The target was the circadian clock protein KaiB from Longimicrobium: MHDSSGAAAPLRLRLYISGNAPNSLSAIRNLRVIAGEHLSGPYEIEVVDVVTDGVRAVHDRILVTPTLLLVDHPHVRVLGNLSDTARVLATILPHDQPHARS

The starting binder was an antibody Fv: VH: QVQLQQSGPRLVRPSQTLSLTCAISGDSNPNKLVLRSWIRQSPSRGLEWLGRTSNLPALDDDYAVSVKSRITVNPDTSRNQFTLQLNSVTPEDTALYYCARPDDRLQRGGVGLDYWGQGTLVTVSS VL: QSALTQPASVSGSPGQSITISCTGTSSDVERLNRVSWYQQHPDKAPKVLLYEVSKRPSGVSSRFSGSKSGNTASLTISGLQAEDQADYHCSSGTVSIPYVFGGGTKLTVL

Folding the sequences together gives this model.
Amino acid sequence: MHDSSGAAAPLRLRLYISGNAPNSLSAIRNLRVIAGEHLSGPYEIEVVDVVTDGVRAVHDRILVTPTLLLVDHPHVRVLGNLSDTARVLATILPHDQPHARS
Amino acid sequence: QVQLQQSGPRLVRPSQTLSLTCAISGDSNPNKLVLRSWIRQSPSRGLEWLGRTSNLPALDDDYAVSVKSRITVNPDTSRNQFTLQLNSVTPEDTALYYCARPDDRLQRGGVGLDYWGQGTLVTVSS
Amino acid sequence: QSALTQPASVSGSPGQSITISCTGTSSDVERLNRVSWYQQHPDKAPKVLLYEVSKRPSGVSSRFSGSKSGNTASLTISGLQAEDQADYHCSSGTVSIPYVFGGGTKLTVL
């Protein structure tokens, strides 16, 4: 249950990982913190494990893991474990919609 | 529509382990990061958040300090469920237990717990 | 560690407006930007009324509104109705911060 009057879709973040690889686990932790601490609007985080869902990885042309992409702007991507907070924010903040009411 | 259905015993003896299960239905995308919580309610303590787990192995579980030494919350992603285990119970653990989670689009800010189970009254008595 | 303080009870007559407070310590100012409010009728699970201070989920009447000033969050119920008689709880918590609940407020509609 959420405010439906706001119509705007959340910022949809998709993180491709490879099983329990150390960089994949780090990317999950870093993304949760970066998004939770810095995004003002609503967002979703979807994690796709290429070991169990290789078809989606091929569809999105994922060449390395971990890779973060914006679902609605799939050319906007960040490679690696997302340890560089400033770089991740520079990539995703322009798409943050702080006035969305969904 | 997301629904949470609880199951588990309603009577537990002192010193034993309280185990409850919360089954989630109506979730169209189980890959979205969602934190799943257990809360209990008693006349003396009101609502008390106990802990939470995610559907992802990389994230550590969080537990309330008051129960941290005795509690485990485990995900079961294959069955879209999660469990509460509370060890070494005493009569003070008698309470109405709820599972709850936010909407998957509300993972920022003061995130409300949008979906609640029906509640399970657990009595701890000899 | 901080507790959220609510009045134990509040009352009002049909048609009136009432306000329920949820007060943290001075160290809770940022935490109170993350307050949620729940309505709980007898023998029912809590139902979220507001999140992030003032945002209202779909299906919740516009009679419920929220605000924050300093370390106090407030739930206001306008046009009070008999079915508003319930317990009201505030809470705070995020995906990064553990949840905490206030002690709860019993609203009586006279």

The site combined a target helix carrying L25, I28, R29 and R32 with a strand running from Y43 to V47. Heavy-chain CDR-H1 made backbone hydrogen bonds with the strand, CDR-H2 lay against the helix, and CDR-H3 reached the loop between them. Residues are numbered sequentially along each chain, not by an antibody scheme. All structures and binding outcomes here came from a prediction model, and none was measured in the lab.

Each round mutated the best design so far, called the reference. Round 1 tried heavy-chain N29R and R105G on the starting design, where N29 hydrogen-bonded to target E46 and R105 rested against target P10. Computed binding went down. The variant could not be placed reliably on the target, so its contacts offered no explanation, and neither mutation could be blamed alone.

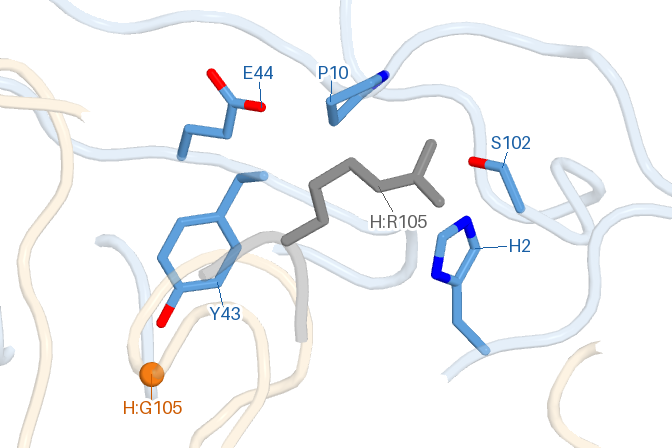
Heavy-chain R105G is overlaid on the earlier pose, with the old side chain in gray, the new residue in orange and target residues including P10, Y43 and E44 in blue. Only one of the repeated predictions is pictured each time, with dashes for its possible hydrogen bonds; the discussion ignores those that don't recur across predictions.

Round 2 made heavy-chain S54D, at a CDR-H2 serine with no consistent target contact. Computed binding rose sharply, and the variant became the reference. The aspartate formed a salt bridge with target R32. Nearby, heavy-chain L33 gained contact with target I28 while heavy-chain L59 lost it, and heavy-chain L56 traded target V47 for R29. A negative charge probably suited this arginine-bearing helix, especially with the positive heavy-chain R52 also close to target R32.

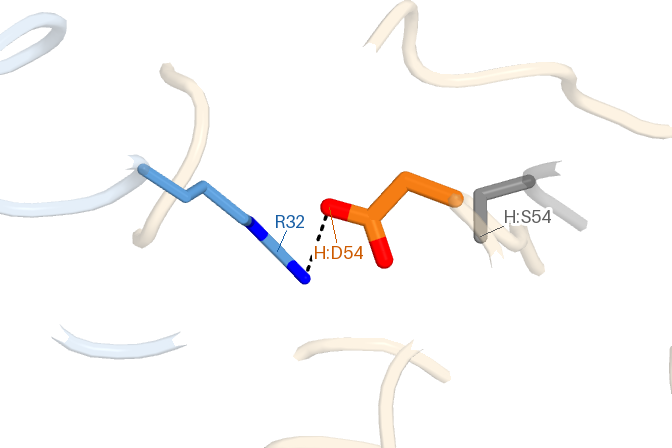
Heavy-chain S54D is shown with target R32.

Round 3 tested heavy-chain D54N, exchanging the aspartate that paired with target R32 for its neutral amide. Computed binding fell steeply, and D54 stayed. No dependable pose emerged. Since asparagine is about the size of aspartate, and neutral serine had also fared much worse, charge was the likely requirement.

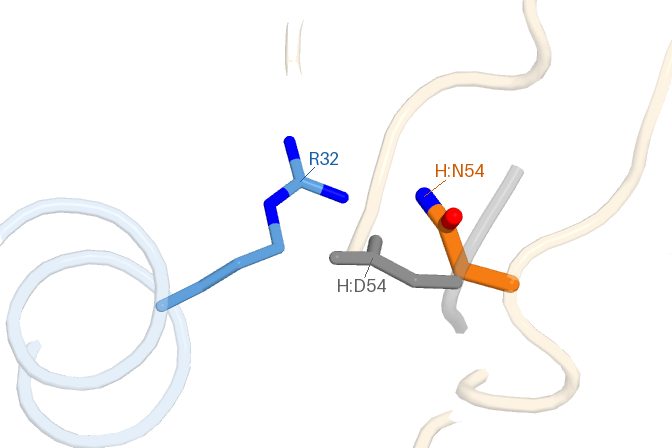
Heavy-chain D54N is shown with target R32.

Round 4 combined heavy-chain L59W and Q107I. The leucine had touched target R29, and the glutamine target G41 and P42. The pair lowered computed binding and was dropped. Tryptophan still met target R29, but isoleucine only grazed target Y43. Heavy-chain L56 lost target R29, while heavy-chain R108 picked up target G41. Crowding at the helix or a poorer fit at the loop could have been responsible.

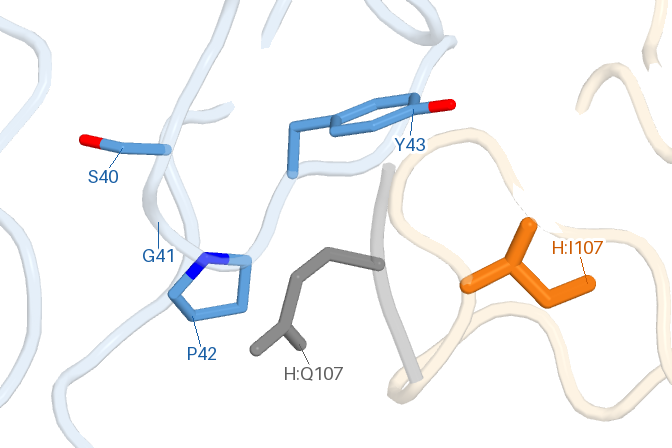
Heavy-chain Q107I appears beside target S40, G41, P42 and Y43.

Round 5 introduced heavy-chain L56Y, where the leucine lay against target I28 and R29. Computed binding went up by a large margin, giving a new reference with both D54 and Y56. The tyrosine kept the contact with target I28 and showed no new partner in this comparison. Its broad ring may have covered that hydrophobic patch more fully, though the contacts alone did not explain the gain.

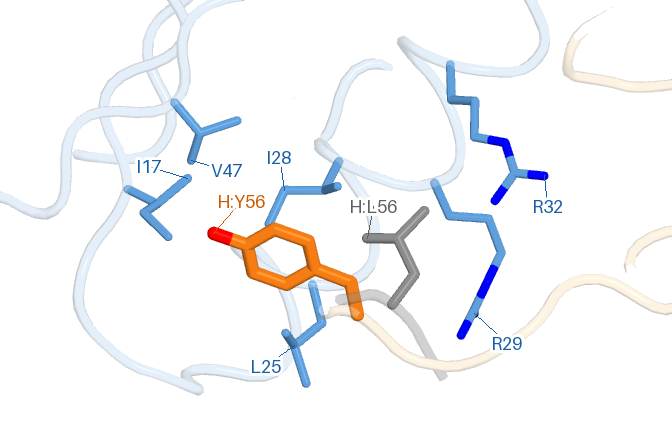
Heavy-chain L56Y is drawn among target I17, L25, I28, R29, R32 and V47.

Round 6 paired heavy-chain P57V with R108G. The proline had sat against target L25, and the arginine had just brushed target Y43. Computed binding held about level, so the reference stood. Valine touched target L25 and R29, and glycine skimmed target S40, G41 and Y43. The binder shifted, bringing heavy-chain D54 against target R32, while light-chain V95 and S96 lost their contacts with target R32 and V33. Gains and losses may have cancelled.

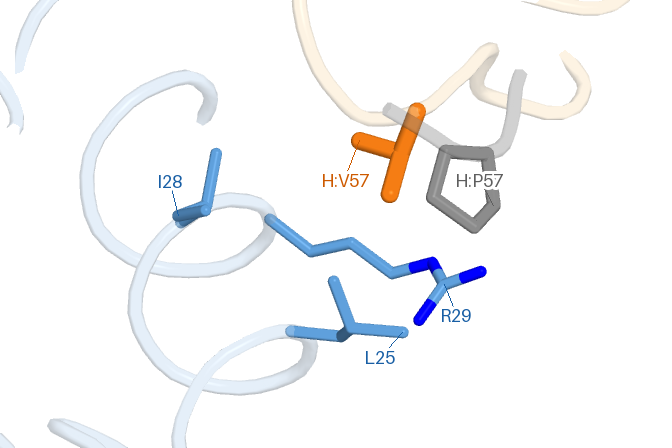
Heavy-chain P57V is shown near target L25, I28 and R29.

Round 7 made light-chain N33D and P57K, at positions with no stable target contact in the reference. Computed binding was essentially unchanged, and neither was kept. The new residues did not engage the target either, which probably explained why their charges mattered so little.

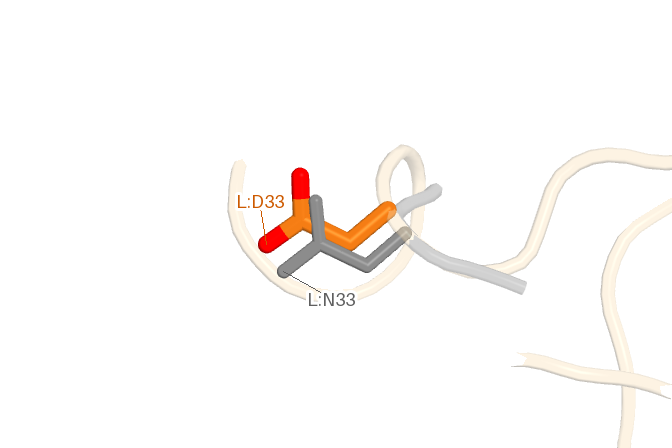
Light-chain N33D is shown with the old binder overlaid on the new pose and no target residue near enough to draw.

Round 8 tried heavy-chain Y56S, replacing the tyrosine that rested on target I28. A large drop in computed binding followed, and Y56 was retained. Serine still reached target I28, but heavy-chain L33 no longer did. With both leucine and serine well behind tyrosine, the large aromatic ring seemed to supply something that neither a smaller hydrophobic group nor a hydroxyl alone could.

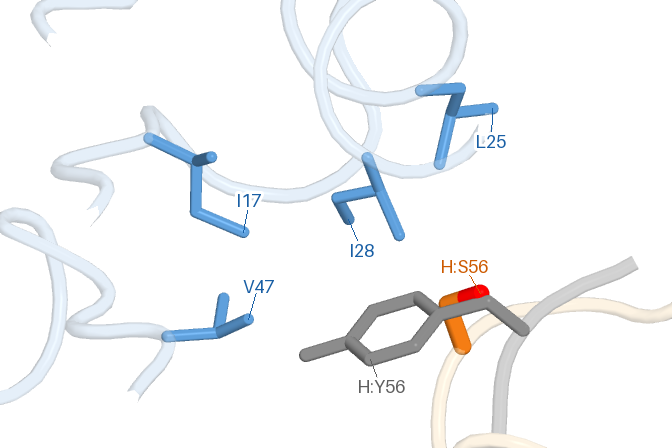
Heavy-chain Y56S appears with target I17, L25, I28 and V47.

Round 9 tested light-chain Y51R, at a framework position with no lasting hold on the target. Computed binding stayed about where it was, as did the reference. The arginine found no steady partner. Elsewhere, heavy-chain G109 made a backbone hydrogen bond with target G36, and target E37 gained a salt bridge from light-chain R34 and a hydrogen bond from light-chain T94. Extra modelled contacts thus did not guarantee a better outcome.

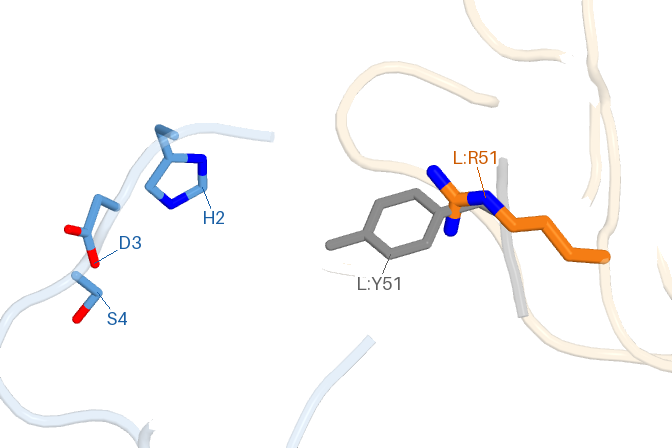
Light-chain Y51R is drawn with target H2, D3 and S4.

Round 10 joined heavy-chain Q107Y with light-chain S96N. In the current reference, the glutamine touched target E44 and hydrogen-bonded to the backbone of target I45, while the serine touched target V33 and E37. Computed binding went up, and both mutations entered the reference. Tyrosine lay against target P42, and asparagine both touched target V33 and hydrogen-bonded to its backbone. Heavy-chain L33 lost its packing with target I28, as did light-chain V95 with target R32. Aromatic rings often pair well with proline, and an amide is a good partner for exposed backbone, so either mutation or both could have helped.

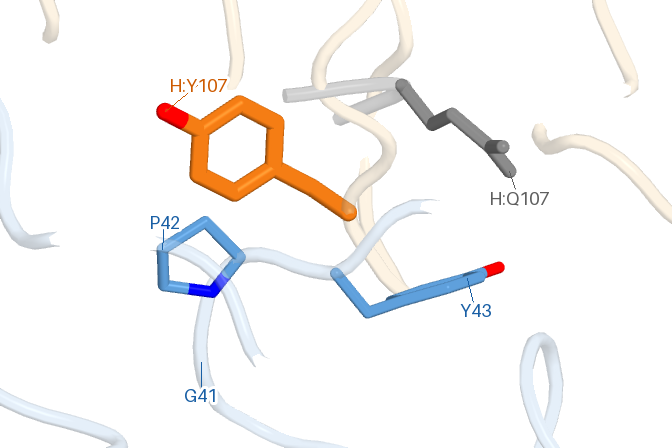
Heavy-chain Q107Y is shown by target G41, P42 and Y43, with the old binder overlaid on the new pose.

Round 11 made heavy-chain N29H and L35E. The asparagine had hydrogen-bonded to target E46, and the leucine had leaned on target R32. Computed binding dropped sharply, and the pair was discarded. Neither new residue held a contact, and the binder moved. Heavy-chain N31 lost its backbone bond to target V47, and heavy-chain L59 and light-chain V95 let go of target R32, although heavy-chain Y56 gained target I17. Disturbed strand pairing may have contributed, but the mutations were not separated. Notably, an acid placed near target R32 did not automatically form a salt bridge.

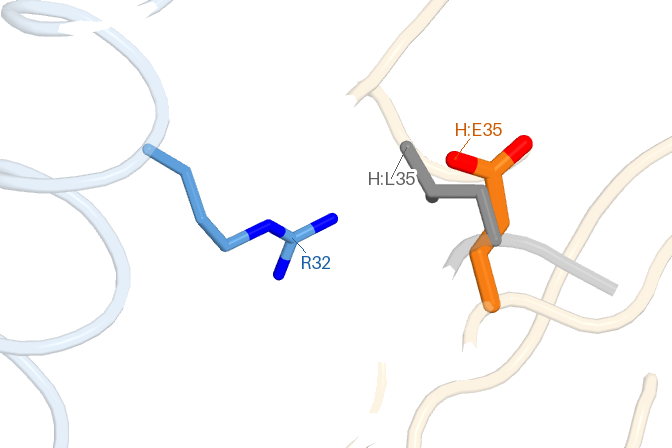
Heavy-chain L35E is shown with target R32.

Round 12 tried heavy-chain R108K, where the arginine now lay against target G36, E37 and H38. Computed binding hardly moved, and the reference was kept. Lysine touched target E37, H38 and L39 and hydrogen-bonded to the E37 backbone, apparently an even trade between long, positive side chains.

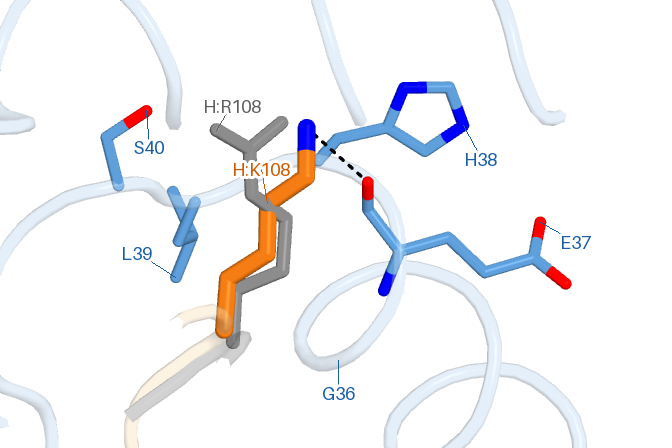
Heavy-chain R108K appears alongside target G36 through S40.

Round 13 removed that same side chain from target G36, E37 and H38 with heavy-chain R108G, this time alone. Again computed binding was about level, and the reference stood. Glycine made only glancing contact with target G36, L39 and Y43, suggesting that the arginine's packing had contributed little overall.

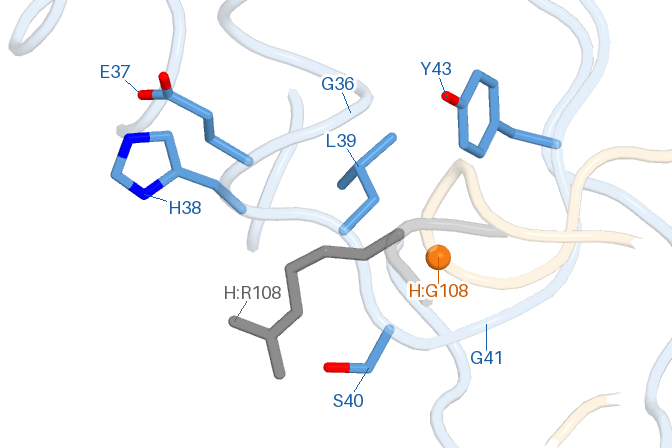
Heavy-chain R108G is drawn with target G36 through G41 and Y43.

Round 14 tested heavy-chain R108N, again replacing the arginine beside target G36, E37 and H38. There was no real change in computed binding, so R108 remained. Asparagine lightly brushed target G36, L39, S40 and G41. Neither length nor charge seemed to matter much at this position.

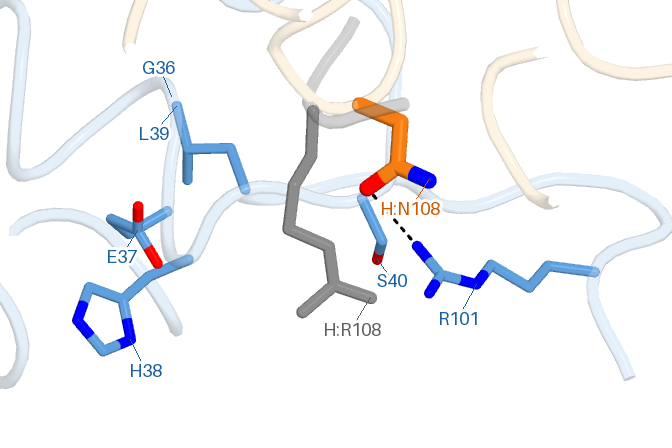
Heavy-chain R108N is shown with target G36 through S40 and R101.

Round 15 made heavy-chain R105S, at the arginine touching target P10. Computed binding remained much the same, and the mutation was not adopted. Serine only grazed target E44, so the P10 contact looked dispensable. That cast some suspicion on heavy-chain N29R in round 1, although that round had used glycine at 105 and a different reference.

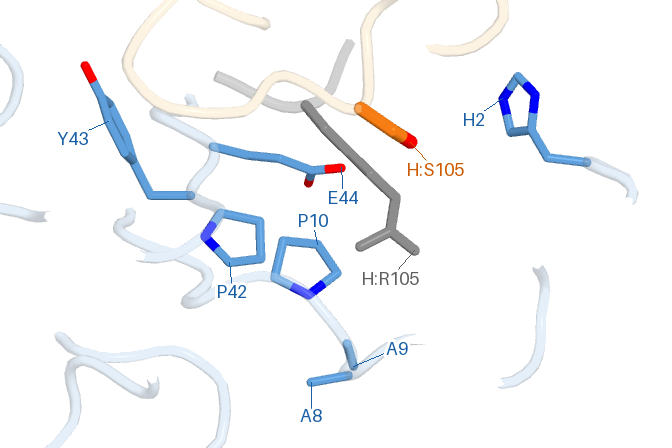
Heavy-chain R105S appears with target residues including P10, P42, Y43 and E44.

The best design overall came from round 10 and carried heavy-chain S54D, L56Y and Q107Y with light-chain S96N. Its computed binding was far above that of the start, and its interface was predicted with confidence.

Its sequence was: VH: QVQLQQSGPRLVRPSQTLSLTCAISGDSNPNKLVLRSWIRQSPSRGLEWLGRTDNYPALDDDYAVSVKSRITVNPDTSRNQFTLQLNSVTPEDTALYYCARPDDRLYRGGVGLDYWGQGTLVTVSS VL: QSALTQPASVSGSPGQSITISCTGTSSDVERLNRVSWYQQHPDKAPKVLLYEVSKRPSGVSSRFSGSKSGNTASLTISGLQAEDQADYHCSSGTVNIPYVFGGGTKLTVL

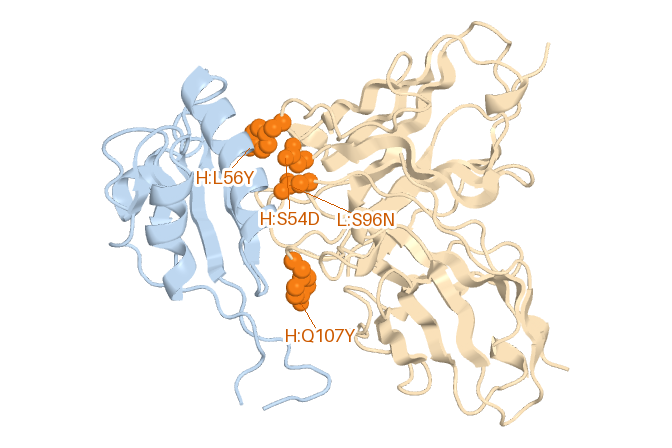
The whole final complex is shown with the target in pale blue, the binder in pale orange and the side chains that differ from the start as orange spheres.

The predictions favored, above all, an acid and an aromatic ring in CDR-H2. In the final model, heavy-chain D54 formed salt bridges with target R29 and R32, and heavy-chain Y56 covered target I28 and V47. Heavy-chain L35, L59 and D62 also surrounded target R32, while heavy-chain N31 and L33 paired with the backbone of the target strand. Heavy-chain Y107 against target P42 and light-chain N96 against target V33 were favored as a pair. Heavy-chain 108 tolerated varied side chains, heavy-chain 105 accepted serine, and charges at light-chain 33, 51 and 57 made little difference.

The clearest things to avoid, by these predictions, were a neutral residue at heavy-chain 54 and a smaller, non-aromatic one at 56. Replacing heavy-chain N29 or L35, or combining heavy-chain W59 with I107, also looked unfavorable, though that evidence came only from paired mutations.